The target is a response regulatory domain-containing protein from Burkholderiales.

Target sequence: MVCIVDDDEAIRLATADLVSSLGWDAYAFASAEEFLASACVEQTTCLISDVLMPGLSGLDLHNRLIELGCAPPTILMTAVLSAVPPAEIQAKIKANSIMALLEKPVDAAILAQYLALISGGP

Starting nanobody, numbered sequentially rather than by an antibody scheme: EVQLVESGGGVVQPGRSLRLSCAASGFTFSDEDMHWVRQAPGKGLEWIGNINENGTPIYNPSLKSLVTISRDDSTNTLYLQMNSLRAEDTAIYYCARLNFYGLLVPGPDDYWGKGTLVTVSS

Structure prediction before any mutation:
Amino acid sequence: MVCIVDDDEAIRLATADLVSSLGWDAYAFASAEEFLASACVEQTTCLISDVLMPGLSGLDLHNRLIELGCAPPTILMTAVLSAVPPAEIQAKIKANSIMALLEKPVDAAILAQYLALISGGP
Amino acid sequence: EVQLVESGGGVVQPGRSLRLSCAASGFTFSDEDMHWVRQAPGKGLEWIGNINENGTPIYNPSLKSLVTISRDDSTNTLYLQMNSLRAEDTAIYYCARLNFYGLLVPGPDDYWGKGTLVTVSS
Repeated sequence: MVCIVDDDEAIRLATADLVSSLGWDAYAFASAEEFLASACVEQTTCLISDVLMPGLSGLDLHNRLIELGCAPPTILMTAVLSAVPPAEIQAKIKANSIMALLEKPVDAAILAQYLALISGGP
Repeated sequence: EVQLVESGGGVVQPGRSLRLSCAASGFTFSDEDMHWVRQAPGKGLEWIGNINENGTPIYNPSLKSLVTISRDDSTNTLYLQMNSLRAEDTAIYYCARLNFYGLLVPGPDDYWGKGTLVTVSS
């Protein structure tokens, strides 16, 4: 089960369609709070979340899952990727053990590579 | 000369437990996130989990109930404890220093051990 969290409906649906096309069950949420309240939290195999959202950010969400003892491998997404992000953001990504930070729209081949590591595939 | 040397593999009966070790040298072990990855015969790589520099682990959810990752920074050693082993856990087990940060942290800083074979057979 791959869970997608993104407040932008168009991107959320496109990401879920991409994940489904790669052979995974996709569940999508409009906010971190909606995901945290769901029955999906402890069953999540991989979390794909927007970094910047109203309310809890993607990093805030991941920290909450760590505190709950159920943090899955997590991929963050951003609308703007610079060649070298600010050192403070990189430190927070490393401190949270984020698997990847990817630019939206997410490249299908890159996402497939990360998901294959989780599934032991092919 | 980064070196990662796994040990503790061997033949084990189903239902038994096994602890693998990874001795690290050639870098500041206490500063790095460390990973366990395995490859079953004829399959792709499967990520088991990681442990960050603060000792906080994140696991592949499909394996979470079966494995524990720990580290001892005083001896530069990474550990994988595996319980209730099954025939499907037969694999070569690798420790690694991986950079999963995607496009934000490009570069060939990945280092892998040579692996240790675990065979679960009755």

All structures and outcomes are computed, not measured, with each edit judged by how a prediction model rates the interface.

With N50W in CDR2, the nanobody is predicted to bind far more weakly than the starting design. N50 only grazes target S97, and the tryptophan variant cannot be placed reliably on the target. There may be too little room here for so large a ring.

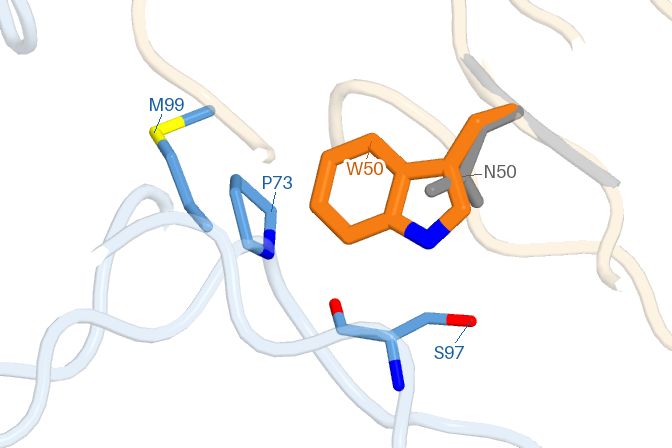
N50W laid onto the earlier pose, with the old side chain in gray, the new one in orange and target P73, S97 and M99 in blue. Only one of the repeated predictions is pictured each time, with dashes for its possible hydrogen bonds; the text follows the consensus of the predictions, so the two can differ.

The modelled interface deteriorates sharply with Y101R in CDR3. The tyrosine lightly contacts target M99, A100, L101 and Y114, whereas arginine yields no dependable complex. This largely nonpolar patch probably suits a ring better than a charge, and the starting design remains the incumbent.

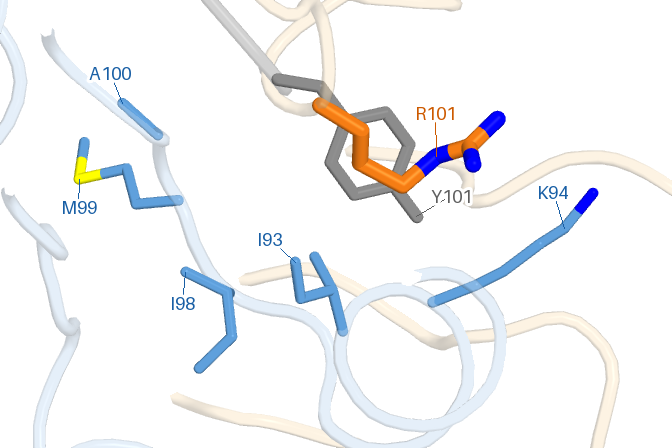
Y101R beside target I93, K94, I98, M99 and A100.

D33L in CDR1 improves the modelled interface and becomes the incumbent. Aspartate scarcely reaches target K94 and S97, while leucine rests against both, suggesting that the lysine's hydrocarbon stem matters more here than its charge. Elsewhere, binder Y101 gains a hydrogen bond to the backbone of target S82, and the backbone of binder L104 gains one to target Y114.

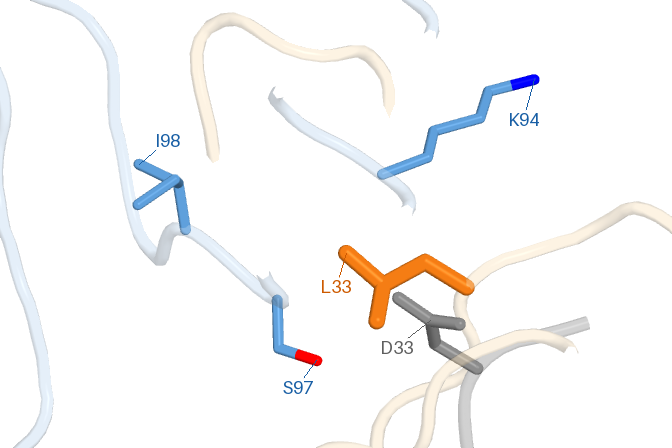
D33L with target K94, S97 and I98.

The CDR3 variant L104I is predicted to bind more tightly, and the edit is carried forward. Both isomers lie against target Q113, Y114 and L117, and the backbone hydrogen bonds from binder positions 103 and 104 to target Y114 disappear. Isoleucine's shape may fit this helix better, but the contacts do not explain the gain.

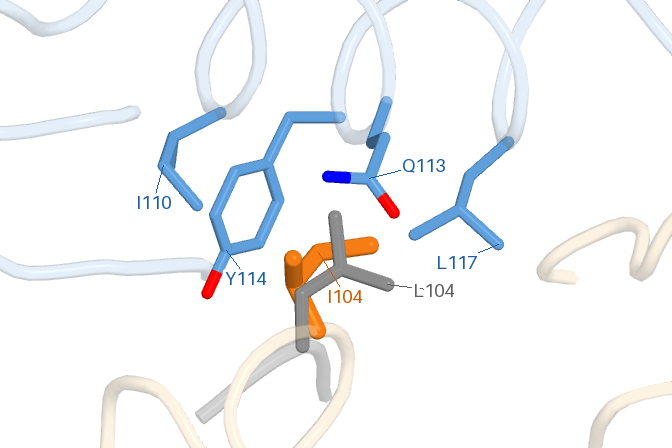
L104I against target I110, Q113, Y114 and L117.

The same exchange one residue earlier, L103I, leaves predicted binding essentially unchanged and is not kept. Leucine contacts target M99 and L117, while isoleucine retains only L117. A new contact between binder V105 and target I110 may offset the loss.

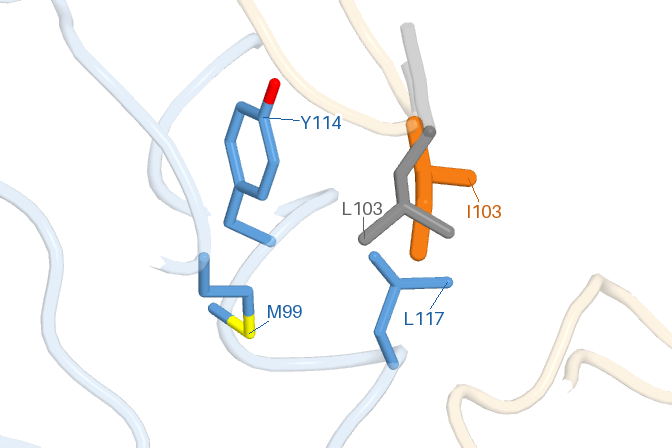
L103I near target M99, Y114 and L117.

Removing that side chain with L103G improves the modelled interface, giving a new incumbent. Glycine gives up leucine's packing against target M99 and L117 and only brushes I110 and Y114. Binder K64 gains a hydrogen bond to the backbone of target G69, and binder Y101 now meets target A83. In exchange, binder N60 stops packing against target I118, and target Y114 loses its contact with binder I104 and its hydrogen bond to the binder's Y101 backbone. Glycine's flexibility may let CDR3 settle more favorably.

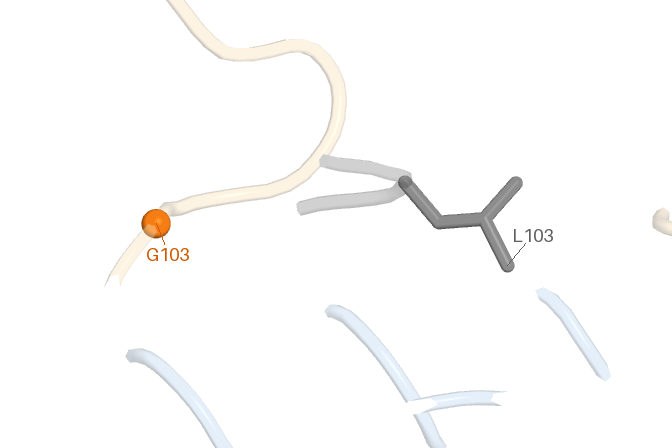
L103G, with the old binder laid onto the new pose and no target residue close enough to draw.

I58F in CDR2 is predicted to bind much more weakly. Isoleucine sits against target I66, A71 and S97, whereas phenylalanine meets P72, P73, N96 and S97 in a shifted pose. Binder L33 and N50 trade their contacts with target S97 for N96, and the salt bridge from binder E32 to target K94 breaks. The ring appears to push the nanobody out of register.

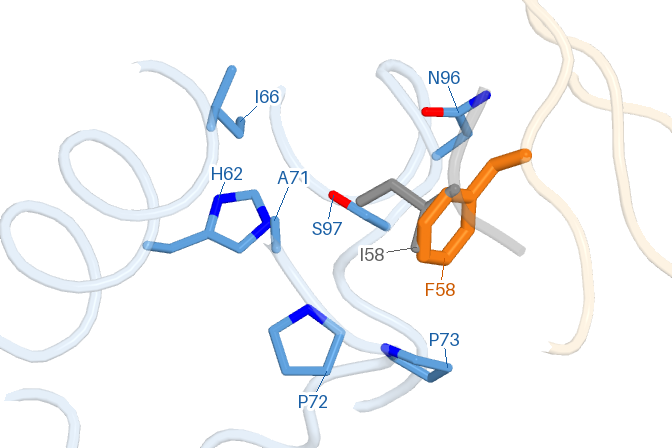
I58F among target I66, A71, P72, P73, N96 and S97.

In CDR1, L33F weakens predicted binding. Phenylalanine keeps leucine's contacts with target K94 and S97 and adds I98. Binder G102 gains a backbone hydrogen bond with target L101, but binder Y101 leaves target A83. The extra bulk may disturb the seating of CDR3, so added contacts need not mean a better fit.

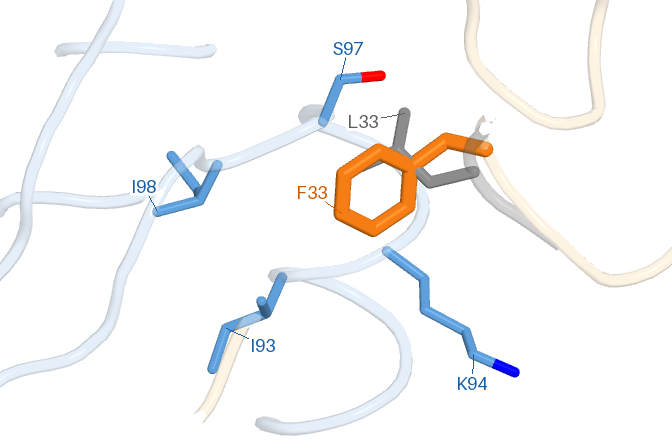
L33F beside target I93, K94, S97 and I98.

The CDR2 edit I58H makes the modelled interface deteriorate severely. Isoleucine's packing against target I66, A71 and S97 gives way to a complex too uncertain to interpret. Taken with I58F, this suggests that the site prefers a branched aliphatic side chain to a ring, polar or not.

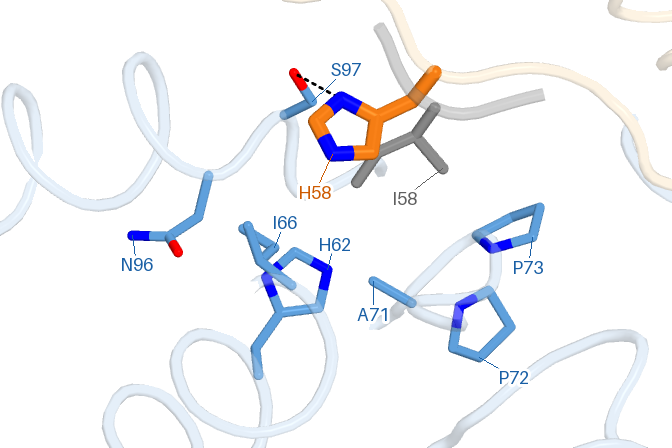
I58H with target H62, I66, A71, P72, P73, N96 and S97.

Much weaker binding is predicted for N52Q, also in CDR2. Asparagine forms a hydrogen bond to the backbone of target A95, and the glutamine variant has no reliable placement. Since both carry an amide, the additional methylene probably puts that group out of position.

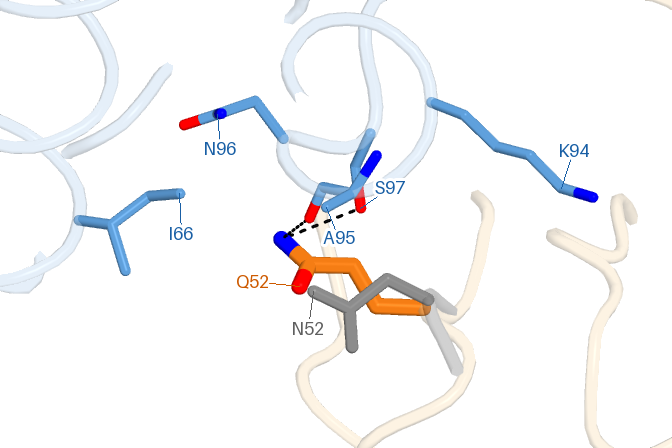
N52Q near target I66, K94, A95, N96 and S97.

With L33H in CDR1, the modelled interface deteriorates greatly. Like leucine, histidine lies against target K94 and S97, and it adds a hydrogen bond to the K94 backbone. Binder Y101 moves from target A83 to L101, while binder I58 and F100 lose target A71 and Q90, respectively. As with phenylalanine, a ring here seems to gain locally at a cost to the surrounding interface.

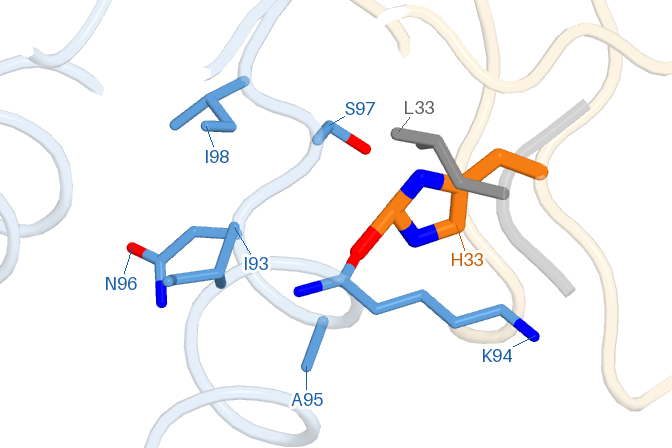
L33H alongside target residues I93 through I98.

The G103W variant, in CDR3, is predicted to bind far more weakly. Despite its size, tryptophan only skims target I110 and Q113, much as glycine skims I110 and Y114. Binder V105 loses target Y114, although binder I58 and N60 gain packing against target P73 and I118, respectively. The ring likely constrains the loop while offering little contact of its own.

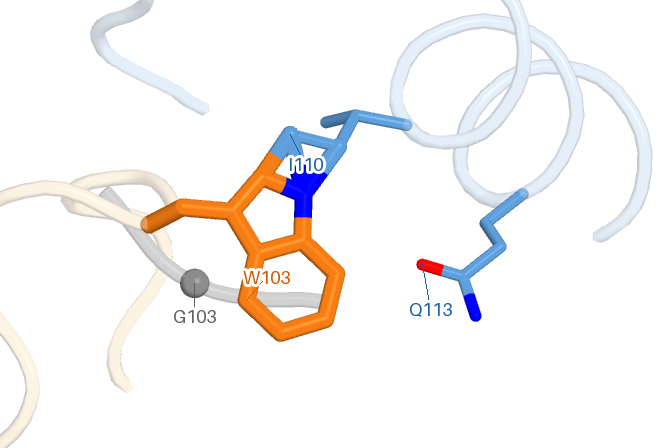
G103W with target I110 and Q113.

Adding a hydroxyl in CDR3 through F100Y causes the modelled interface to deteriorate. Phenylalanine nestles against target Q90, I93 and K94 and shares a backbone hydrogen bond with target L101. Tyrosine keeps that bond but loses the packing, perhaps because its polar tip is poorly accommodated against the helix.

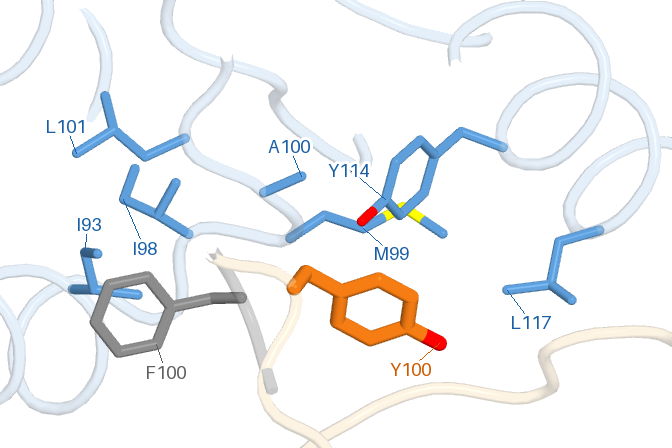
F100Y among target I93, I98, M99, A100, L101, Y114 and L117.

F100R is predicted to bind much more weakly than the incumbent. The backbone bond to target L101 survives, but arginine lies against target A100 and Y114 instead of Q90, I93 and K94. Binder Y101 also leaves target A83 and P85 for I93. A long, charged side chain appears to be a poor substitute for the ring on this helix.

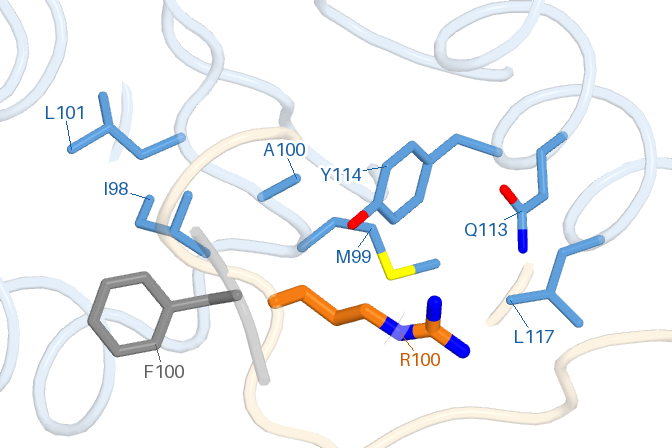
F100R near target M99, A100, L101, Q113, Y114 and L117.

With the opposite charge, F100D, predicted binding also weakens. Aspartate loses both the helix packing and the backbone bond, making only glancing contact with target L101 and Y114. Binder Y101 again moves from target A83 and P85 to I93, and binder L33 loses target K94. Together, the edits at this position suggest a preference for a nonpolar ring, although the contacts do not explain why arginine costs more than aspartate.

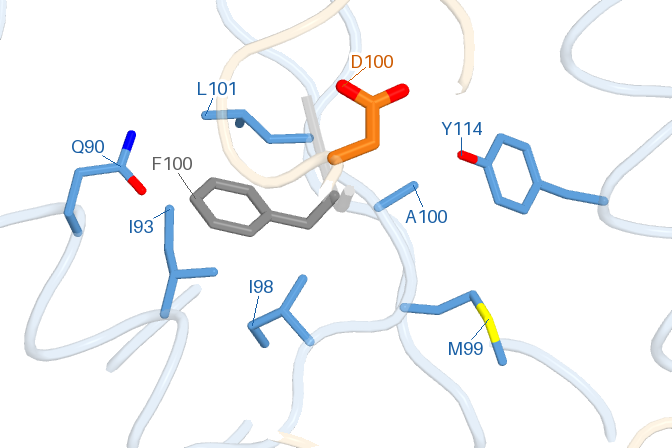
F100D with target Q90, I93, A100, L101 and Y114.

The best design overall carries D33L, L103G and L104I. Its interface is modelled with confidence, and it is predicted to bind far more tightly than the starting nanobody.

Final sequence: EVQLVESGGGVVQPGRSLRLSCAASGFTFSDELMHWVRQAPGKGLEWIGNINENGTPIYNPSLKSLVTISRDDSTNTLYLQMNSLRAEDTAIYYCARLNFYGGIVPGPDDYWGKGTLVTVSS

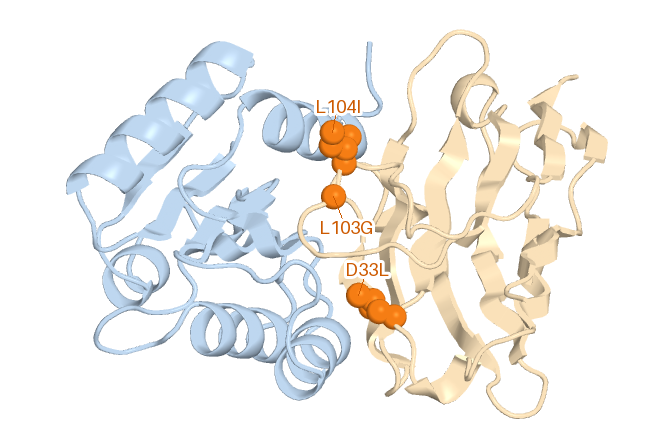
The final complex, with the target in pale blue, the binder in pale orange and the side chains that differ from the start as orange spheres.

The predictions favor a binder that combines closely fitted nonpolar side chains with hydrogen bonds to the target backbone. In CDR1 and CDR2, that means branched aliphatic residues: leucine at 33 against target K94 and S97, and isoleucine at 58 against target I66, A71 and S97. Short amides at binder positions 50 and 52 bond to the backbone of target S97 and A95, respectively, while binder E32 pairs with target K94.

In CDR3, the predictions favor phenylalanine at 100 against target Q90, I93 and K94, tyrosine at 101 against target A83 and P85, and glycine at 103. Binder I104 and V105 cover the target helix from I110 to L117. The framework also contributes, although no variant tests it: binder W47 lies against target P73, M99 and L117, with further contacts from binder E46, N60, P61 and K64.

The predictions disfavor rings at binder positions 33 and 58, tryptophan at 50 or 103, a longer amide at 52, a hydroxyl or either charge at 100, and arginine at 101.